Designing an antibody against Rpo11

A leucine flanked by a tyrosine and a glutamate sits on a loop of our target, where both chains of the starting antibody Fv reach it. The target is DNA-directed RNA polymerase subunit Rpo11 from Aciduliprofundum.

Target sequence: MKEMEFKVISKEKNEMVLEVINADRTLLIPLVEELNRDEMVEVATYHYDHPYLENPTLKIKVKSGKPQAAIKRAAKKLEKLFEELEKNFEKAIKSPK

Starting design: VH: EVQLQQSGPVLVKPGASVKISCKASGYNKNSGFIHWVRQSNGKSLEWIGRIHLQYAYPSYKHNFKDKASLTVDKSSSTAYMELHSLTSEDSAVYYCARLNVLYWGQGTTLTVSS VL: QAVVTQESALTTSPGETVTLTCRSSTGAITTNNRANWVQEKPDHLFTGLIAGTSYRLPGVPARFSGSLIGDKAALTITGAQTEDEAIYFCALRYSVYVVFGGGTKLTVL

A model of the two together, with the target as the first chain:
Amino acid sequence: MKEMEFKVISKEKNEMVLEVINADRTLLIPLVEELNRDEMVEVATYHYDHPYLENPTLKIKVKSGKPQAAIKRAAKKLEKLFEELEKNFEKAIKSPK
Amino acid sequence: EVQLQQSGPVLVKPGASVKISCKASGYNKNSGFIHWVRQSNGKSLEWIGRIHLQYAYPSYKHNFKDKASLTVDKSSSTAYMELHSLTSEDSAVYYCARLNVLYWGQGTTLTVSS
Amino acid sequence: QAVVTQESALTTSPGETVTLTCRSSTGAITTNNRANWVQEKPDHLFTGLIAGTSYRLPGVPARFSGSLIGDKAALTITGAQTEDEAIYFCALRYSVYVVFGGGTKLTVL
């Protein structure tokens, strides 16, 4: 099984476009949402030219800083979200009554 | 619906360079990747590389990195492959293809003759 | 590195069901390999049939279907017709790279 992979297809001062290989929408959608919540991000979008024939592309444009730094911040926020989800599940199963 | 029109057949001598064109038309003609494939000896297919029509950032199979150069003209929705330092072993039919090698151009026959 | 293997030739008859297979040297084929099936007919006419393992392209006859069977990708022709005599290639995606199988020549007698 191949993990989700990113390949740069455009890189400019404040903008990066990536092909998302082995895309998983359950990860891509939250990542884009977290990117758009970032104060330094002007816009983040993903696009499918064709759902069955092409991989999606991810476009990130920032107001300042670097697009790759914004991606890292969004990924860290998602990591924390899933850590909290794990903790909340553990609490629930310890209190079976 | 997707159509690819390639340039005509080419006959050249060893050592030459040649540039093959591939014009996309139809819906989404300015989006996605153009893939390049060659067919030698009438059977085997080799993927050469790809280039995005909008962003012009190529990827190559390792053994074609020094043989092929991929470019695009965004205004005409035309992709180009330049082949360098040709030998008789490069004689083949060269295809462009879209949508992950599902929609094919008509092919360009390249003959390298000493 | 990756080698994609197909039967070199298969023979069938009109009305019969025939299955062509595609195997990866790297292991079991998954949907991530985006197995594509392409038909080659005389004078280098290439026509896409199946994309992403099982998606039949518009205009492709319903007798063509794609699937995963065990570790392999498969193209099944249910009720073969004489015009289906052709060479069939599978193509597998590995990251940005595409690797073609050697092609299966289908004869319909």
């Amino acid at each position: 099984m191949k993990e989700m992979e990113f390949k740069v297809i455009s890189k400019e001062k404040n903008e990066m476009v990536l092909e998302v290989i082995n895309a998983d929408r359950t990860l891509l959608i939250p990542l884009v949402e977290e990117l758009n919540r970032d104060e330094m991000v002007e816009v983040a979008t993903y696009h499918y030219d064709h759902p069955y024939l092409e991989n999606p592309t991810l476009k990130i444009k920032v107001k300042s800083g670097k697009p790759q730094a914004a991606i890292k911040r969004a990924a860290k926020k998602l990591e924390k979200l899933f850590e909290e989800l794990e903790k909340n599940f553990e609490k629930a199963i310890k209190s079976p009554k | 619906e997707v159509q690819l029109q390639q340039s005509g057949p080419v006959l050249v001598k060893p050592g030459a360079s040649v540039k093959i064109s591939c014009k996309a038309s139809g819906y989404n003609k300015n989006s996605g990747f153009i893939h390049w494939v060659r067919q030698s000896n009438g059977k085997s297919l080799e993927w050469i590389g790809r280039i995005h029509l909008q962003y012009a950032y190529p990827s190559y199979k390792h053994n074609f990195k020094d043989k092929a150069s991929l470019t695009v003209d965004k205004s005409s929705s035309t992709a180009y492959m330049e082949l360098h330092s040709l030998t008789s072993e490069d004689s083949a039919v060269y295809y462009c293809a879209r949508l992950n090698v599902l929609y094919w151009g008509q092919g360009t026959t390249l003959t390298v003759s000493s | 590195q990756a080698v994609v293997t197909q039967e070199s030739a298969l023979t069938t008859s009109p009305g019969e069901t025939v299955t062509l297979t595609c195997r990866s040297s790297t292991g079991a084929i998954t949907t991530n390999n985006r197995a594509n099936w392409v038909q080659e007919k005389p004078d280098h006419l290439f026509t896409g049939l199946i994309a992403g393992t099982s998606y039949r392209l518009p205009g492709v006859p319903a007798r063509f279907s794609g699937s995963l069977i065990g570790d392999k990708a498969a193209l099944t022709i249910t009720g073969a017709q004489t015009e289906d005599e052709a060479i069939y290639f599978c193509a597998l995606r590995y990251s940005v790279y595409v690797v073609f199988g050697g092609g299966t020549k289908l004869t319909v007698l």

Every structure and outcome here is predicted, and none rests on a binding measurement. HC and LC mark heavy and light chain residues, and unmarked residues are the target's. Numbering is sequential along each chain. Each round mutates the parent sequence, the best design so far.

What happens with asparagine in place of HC Tyr57 and serine in place of HC Asn100? The design ties with the parent in silico, so the parent stays. In CDR-H2, the asparagine keeps contact with Ile9 and trades packing against Val8 for a hydrogen bond to its backbone. In CDR-H3, the serine bonds to the backbone of Leu53, our loop leucine.

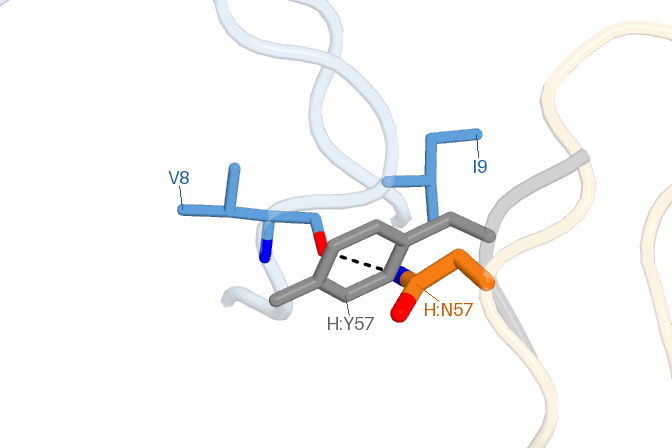
Asparagine (orange) in place of HC Tyr57 (gray), with target Val8 and Ile9 (blue). In every panel, a dashed line is a polar contact in that particular model; only those that persist from model to model count as bonds in the text.

How about isoleucine in place of LC Ala51, phenylalanine in place of LC Leu57 and threonine in place of LC Ser95? This trio underperforms. The framework isoleucine and CDR-L2 phenylalanine both rest against Leu53. CDR-L3, however, loses the serine's hydrogen bond to Glu5 and the salt bridge from LC Arg93 to Glu19, which may outweigh that packing.

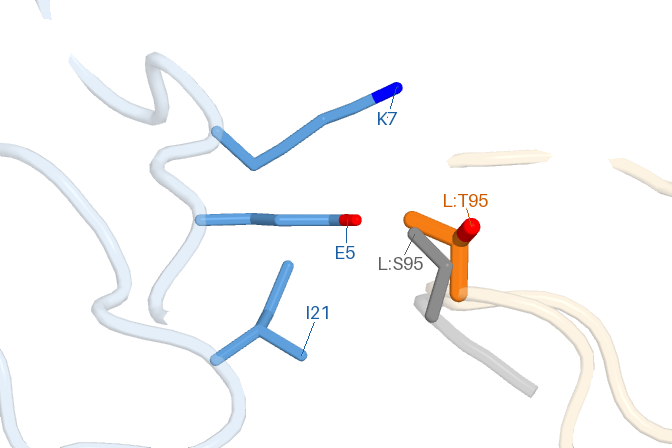
Threonine in place of LC Ser95, with target Glu5, Lys7 and Ile21.

What of leucine in place of HC Tyr55 and proline in place of LC Asn32? They underperform badly in silico, and the complex cannot be modelled reliably. The CDR-H2 tyrosine covers Ile9, Ser10 and Val17 in the parent, while the CDR-L1 asparagine meets Asn22. Leucine may cover too little, or proline may distort its loop.

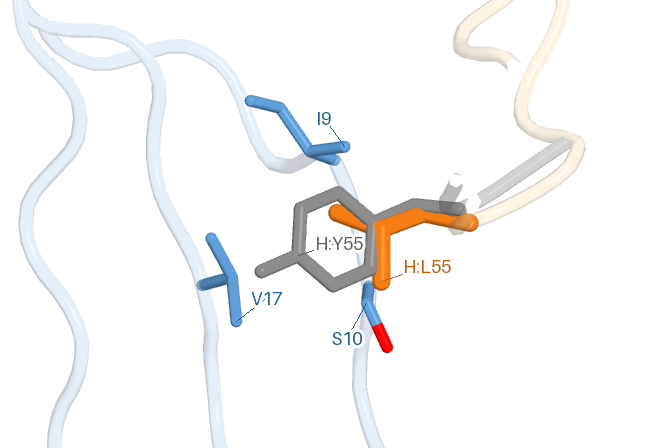
Leucine in place of HC Tyr55, with target Ile9, Ser10 and Val17.

Where do glutamate in place of HC Tyr57 and asparagine in place of LC Arg34 leave us? About level with the parent, which we keep. The glutamate touches Ile9 but not Val8. In CDR-L1, the arginine's hydrogen bond to the Tyr52 backbone gives way to a faint contact with Asn55. Neither lost contact seems essential.

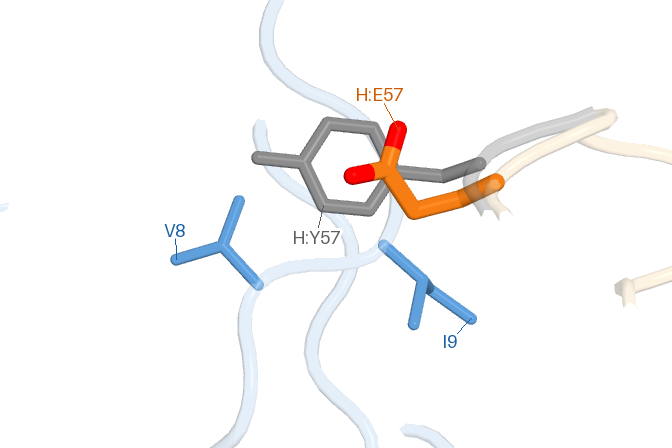
Glutamate in place of HC Tyr57, with target Val8 and Ile9.

And isoleucine in place of HC His52, with tyrosine in place of HC Asn100? The pair falls far below the parent. No trustworthy arrangement emerges to explain why. In the parent, the CDR-H2 histidine lies against Ile9, and the asparagine only grazes Leu53 and Glu54.

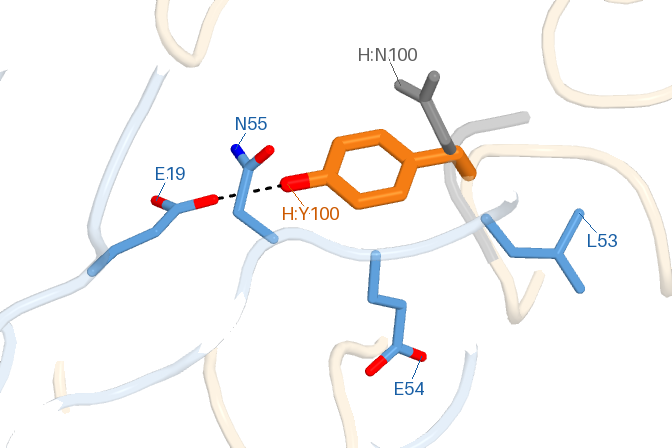
Tyrosine in place of HC Asn100, with target Glu19, Leu53, Glu54 and Asn55.

What follows from methionine in place of HC Leu53 and asparagine in place of LC Arg34? Performance is essentially unchanged, and neither is kept. Neither new side chain holds a steady target contact. LC Arg93 swaps its Glu19 salt bridge for a hydrogen bond to Asn55, the HC Gly32 backbone bonds to Asp49, and some packing against Val8 and Ile9 goes. These shifts may cancel.

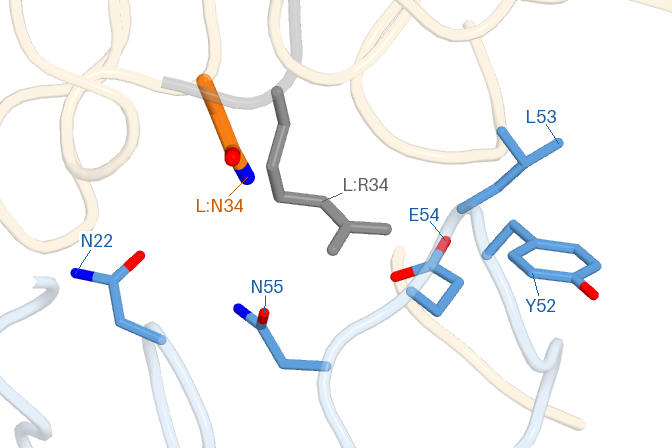
Asparagine in place of LC Arg34, with target Asn22 and Tyr52 through Asn55.

How do leucine in place of HC Ile34 and isoleucine in place of LC Val96 fare? They outperform the parent in silico, and both are carried forward. The CDR-L3 isoleucine lies against Lys7, as valine does, and its extra carbon may cover more of the lysine's hydrocarbon stem. The CDR-H1 position has no steady target contact either way, and HC Tyr57 slips off Val8. The contacts do not settle which mutation helps.

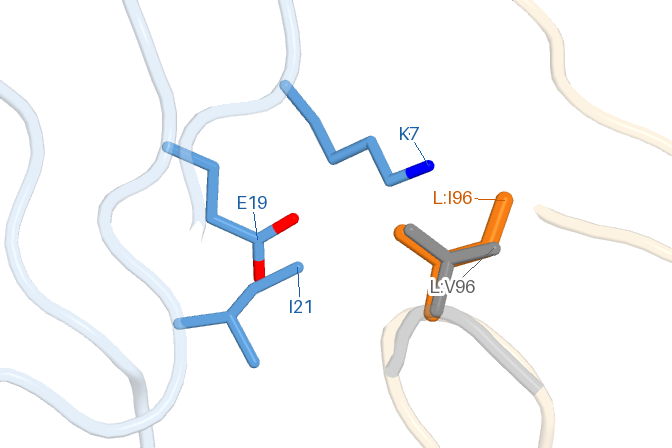
Isoleucine in place of LC Val96, with target Lys7, Glu19 and Ile21.

What would you expect from phenylalanine in place of HC Arg50 and tyrosine in place of LC Asn32? The design underperforms severely, with no dependable model of the complex. Phenylalanine cannot reproduce the CDR-H2 arginine's salt bridge to Glu19, and tyrosine may be too bulky beside Asn22.

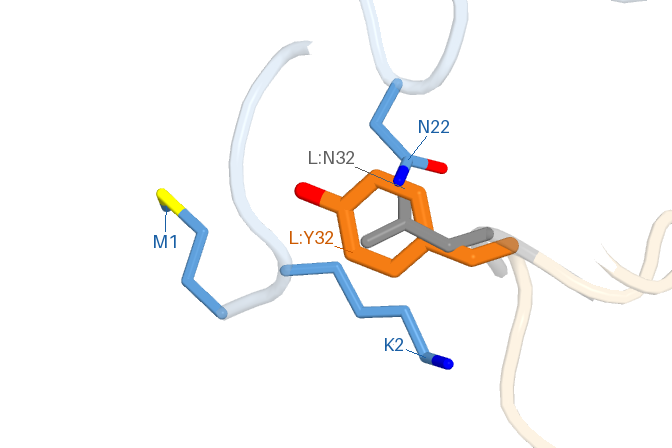
Tyrosine in place of LC Asn32, with target Met1, Lys2 and Asn22.

What if we put phenylalanine in place of HC Tyr55, arginine in place of HC Asn100 and serine in place of LC Tyr55? The computed loss is large, and the antibody's placement becomes uncertain. Serine removes the CDR-L2 ring that meets Tyr52 and Leu53, phenylalanine drops a hydroxyl over the target's strands, and arginine adds bulk and charge near its loop. Any of these could contribute.

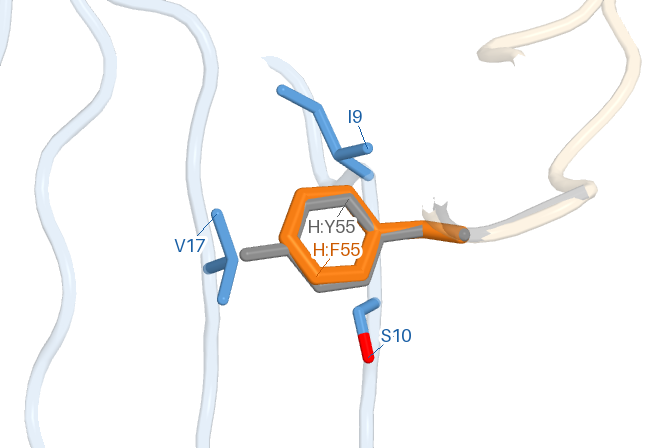
Phenylalanine in place of HC Tyr55, with target Ile9, Ser10 and Val17.

What comes of glycine in place of HC Ser31 and histidine in place of HC Leu99? A draw in silico, so the parent stands. In CDR-H3, histidine keeps the packing against His50, Leu53 and Glu54 and adds hydrogen bonding to Glu54. In CDR-H1, glycine gives up the serine's bond to Asp49, perhaps offsetting that gain.

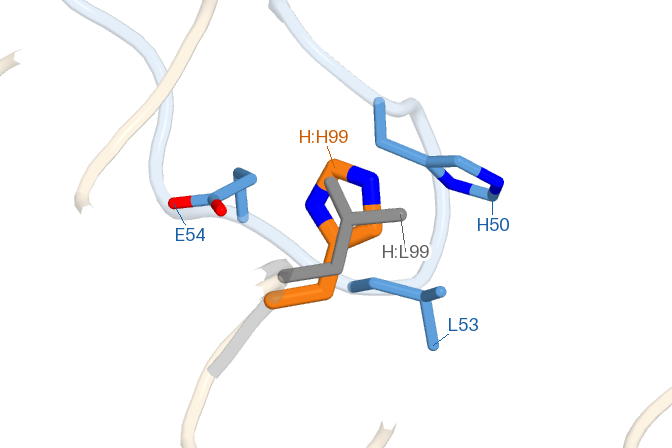
Histidine in place of HC Leu99, with target His50, Leu53 and Glu54.

How does asparagine in place of HC Tyr57 combine with tyrosine in place of HC Asn100? Together they outperform the parent sequence and become part of it. The asparagine stays against Ile9. The longer tyrosine turns a glancing contact into packing against Glu54 and hydrogen bonds to Glu19 and Asn55, plausibly repaying the loss of the LC Arg93 salt bridge. So this tyrosine can be accommodated, despite round five.

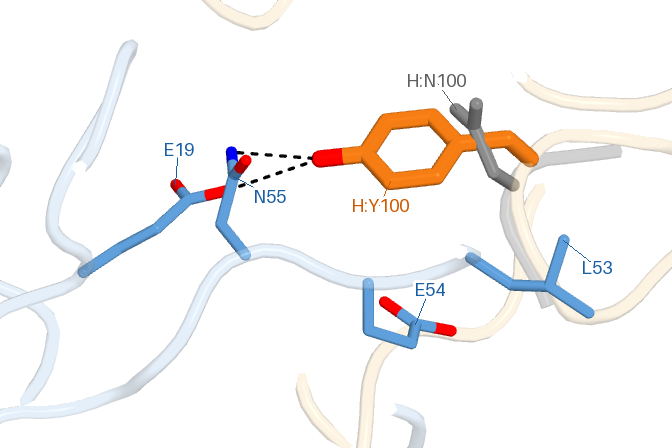
Tyrosine in place of HC Asn100, with target Glu19, Leu53, Glu54 and Asn55.

What about aspartate in place of LC Asn32 and leucine in place of LC Ser95? These underperform in silico. Aspartate retains the contacts with Lys2 and Asn22, and leucine presses against Glu5 and Ile21, which serine only brushes. No lost contact explains the result, though a greasy side chain may hinder hydration of Glu5.

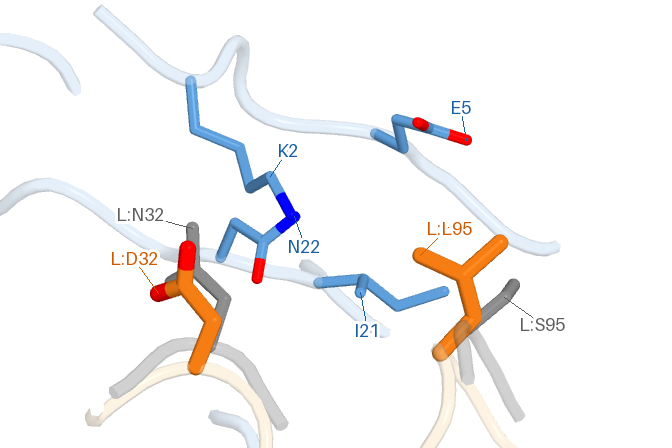
Aspartate in place of LC Asn32 and leucine in place of LC Ser95, with target Lys2, Glu5, Ile21 and Asn22.

Where do isoleucine in place of HC His52 and threonine in place of LC Asn32 take us? Far below the parent. Both keep their partners, Ile9 for the first and Lys2 and Asn22 for the second. Yet HC Phe33 shifts from Ile9 to Glu54, HC Tyr55 leaves Ser10, and HC Arg50 nears the like charge of Lys7. This isoleucine has now appeared in two large losses, making it a suspect.

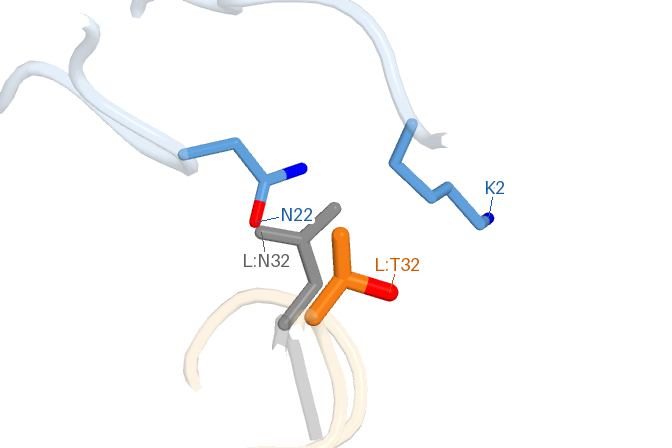
Threonine in place of LC Asn32, with target Lys2 and Asn22.

What do alanine in place of HC Gly32 and valine in place of LC Ala51 bring? A design that underperforms. The glycine's backbone bond from CDR-H1 to Asp49 disappears, possibly because alanine restricts the loop. Valine meets Leu53 as the original alanine does, while LC Leu57 loses Leu53 and LC Asn32 loses Lys2.

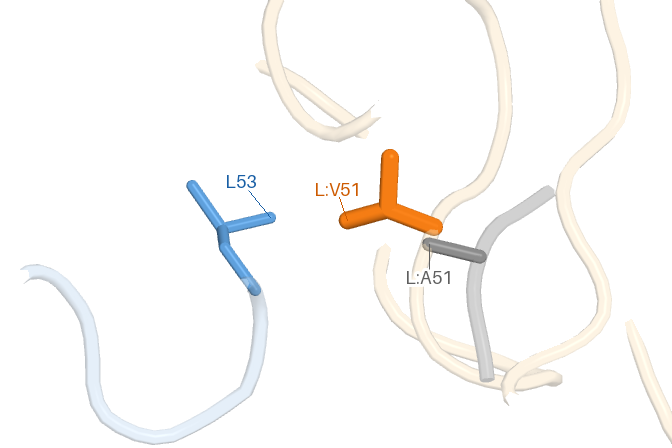
Valine in place of LC Ala51, with target Leu53.

And tryptophan in place of HC Tyr55, with proline in place of HC Leu102? They underperform by a wide margin in silico. Tryptophan keeps Ile9 and Val17 but misses Ser10. Proline gives up a light touch on Leu53, and HC Leu99 stops packing against Leu53 and Glu54, suggesting a reshaped CDR-H3. New contacts from HC Tyr100 to His50 and LC Tyr55 to Leu53 do not compensate.

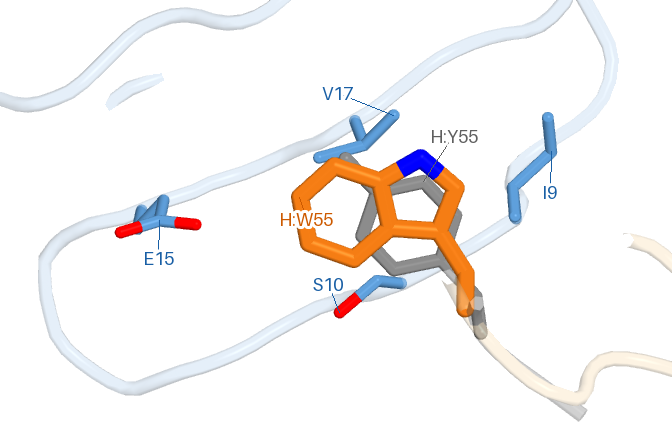
Tryptophan in place of HC Tyr55, with target Ile9, Ser10, Glu15 and Val17.

What happens with alanine in place of HC Lys29, asparagine in place of HC Tyr100 and methionine in place of HC Leu102? The design outperforms its parent in silico, and all three are kept. The restored asparagine settles against Leu53, giving up the tyrosine's bonds to Glu19 and Asn55, while LC Arg93 regains its Glu19 salt bridge. LC Tyr55 takes over from LC Leu57 on Leu53, and LC Arg34 moves its bond from the backbone of Tyr52 to that of Leu53. Methionine, like leucine, only skims Leu53, and the CDR-H1 position makes no steady contact. The recovered bridge may help, but no single mutation can claim the gain.

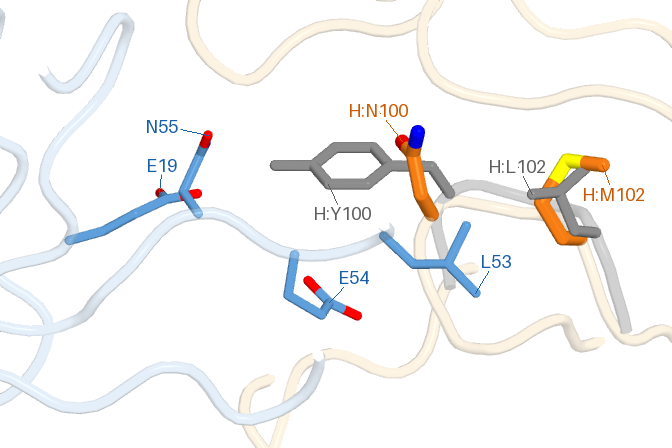
Asparagine in place of HC Tyr100 and methionine in place of HC Leu102, with target Glu19, Leu53, Glu54 and Asn55.

How do histidines in place of HC Leu99 and HC Asn100 compare? They underperform the parent. The first adds a hydrogen bond to Glu54 but leaves His50, and the second bonds to the Leu53 backbone. Meanwhile, HC Tyr27 loses Asp49 and His50, and HC Ser31 loses Asp49. The gains in CDR-H3 seem to come at the expense of CDR-H1.

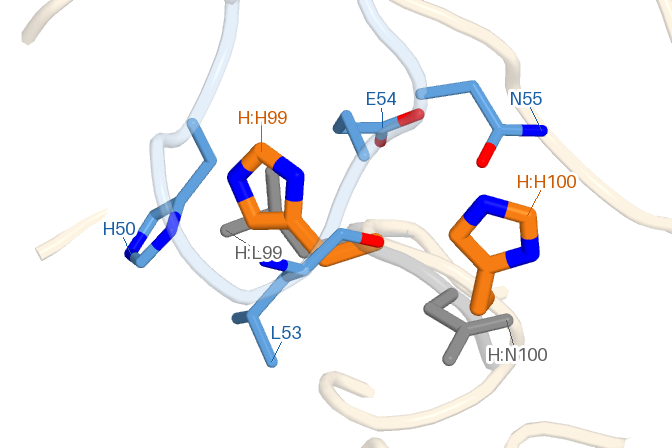
Histidines in place of HC Leu99 and HC Asn100, with target His50, Leu53, Glu54 and Asn55.

The best design therefore comes from round sixteen. It carries HC Ala29, HC Leu34, HC Asn57, HC Met102 and LC Ile96, has a confidently predicted interface, and far outperforms the start in silico.

Final design: VH: EVQLQQSGPVLVKPGASVKISCKASGYNANSGFLHWVRQSNGKSLEWIGRIHLQYANPSYKHNFKDKASLTVDKSSSTAYMELHSLTSEDSAVYYCARLNVMYWGQGTTLTVSS VL: QAVVTQESALTTSPGETVTLTCRSSTGAITTNNRANWVQEKPDHLFTGLIAGTSYRLPGVPARFSGSLIGDKAALTITGAQTEDEAIYFCALRYSIYVVFGGGTKLTVL

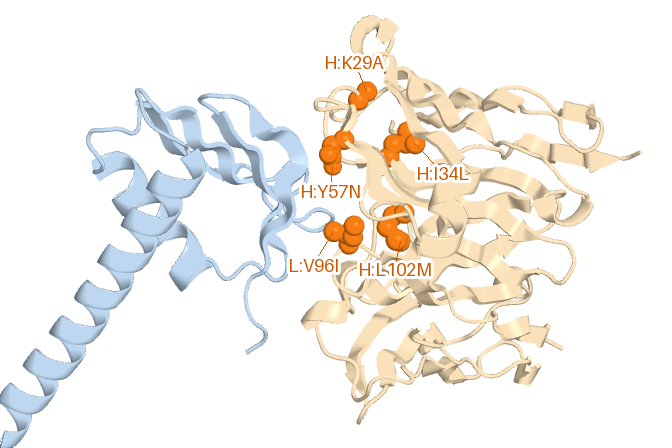
The final complex, with the target pale blue, the binder pale orange and side chains that differ from the start as orange spheres.

So what does this target want? Along its strands, the predictions favor rings at HC Phe33, HC His52 and HC Tyr55 around Ile9, positive charges at HC Arg50 and LC Arg93 for Glu19, and aliphatic LC Ile96 against Lys7. At the loop, they favor hydrophobic cover for Leu53 from HC Leu99 and LC Tyr55, with hydrogen bonds to Asp49 from HC Tyr27, HC Asn28 and HC Ser31. HC positions 57 and 100 accept either asparagine or tyrosine, depending on context.

Because the mutations come in groups, the warnings are inferences. The predictions favor keeping LC Asn32 and LC Ser95 small and polar, ideally unchanged, and leaving HC Gly32 and LC Ala51 compact. They disfavor replacing HC Arg50, HC His52 or HC Tyr55, putting proline at HC position 102, and adding hydrogen bonds at the cost of those to Asp49.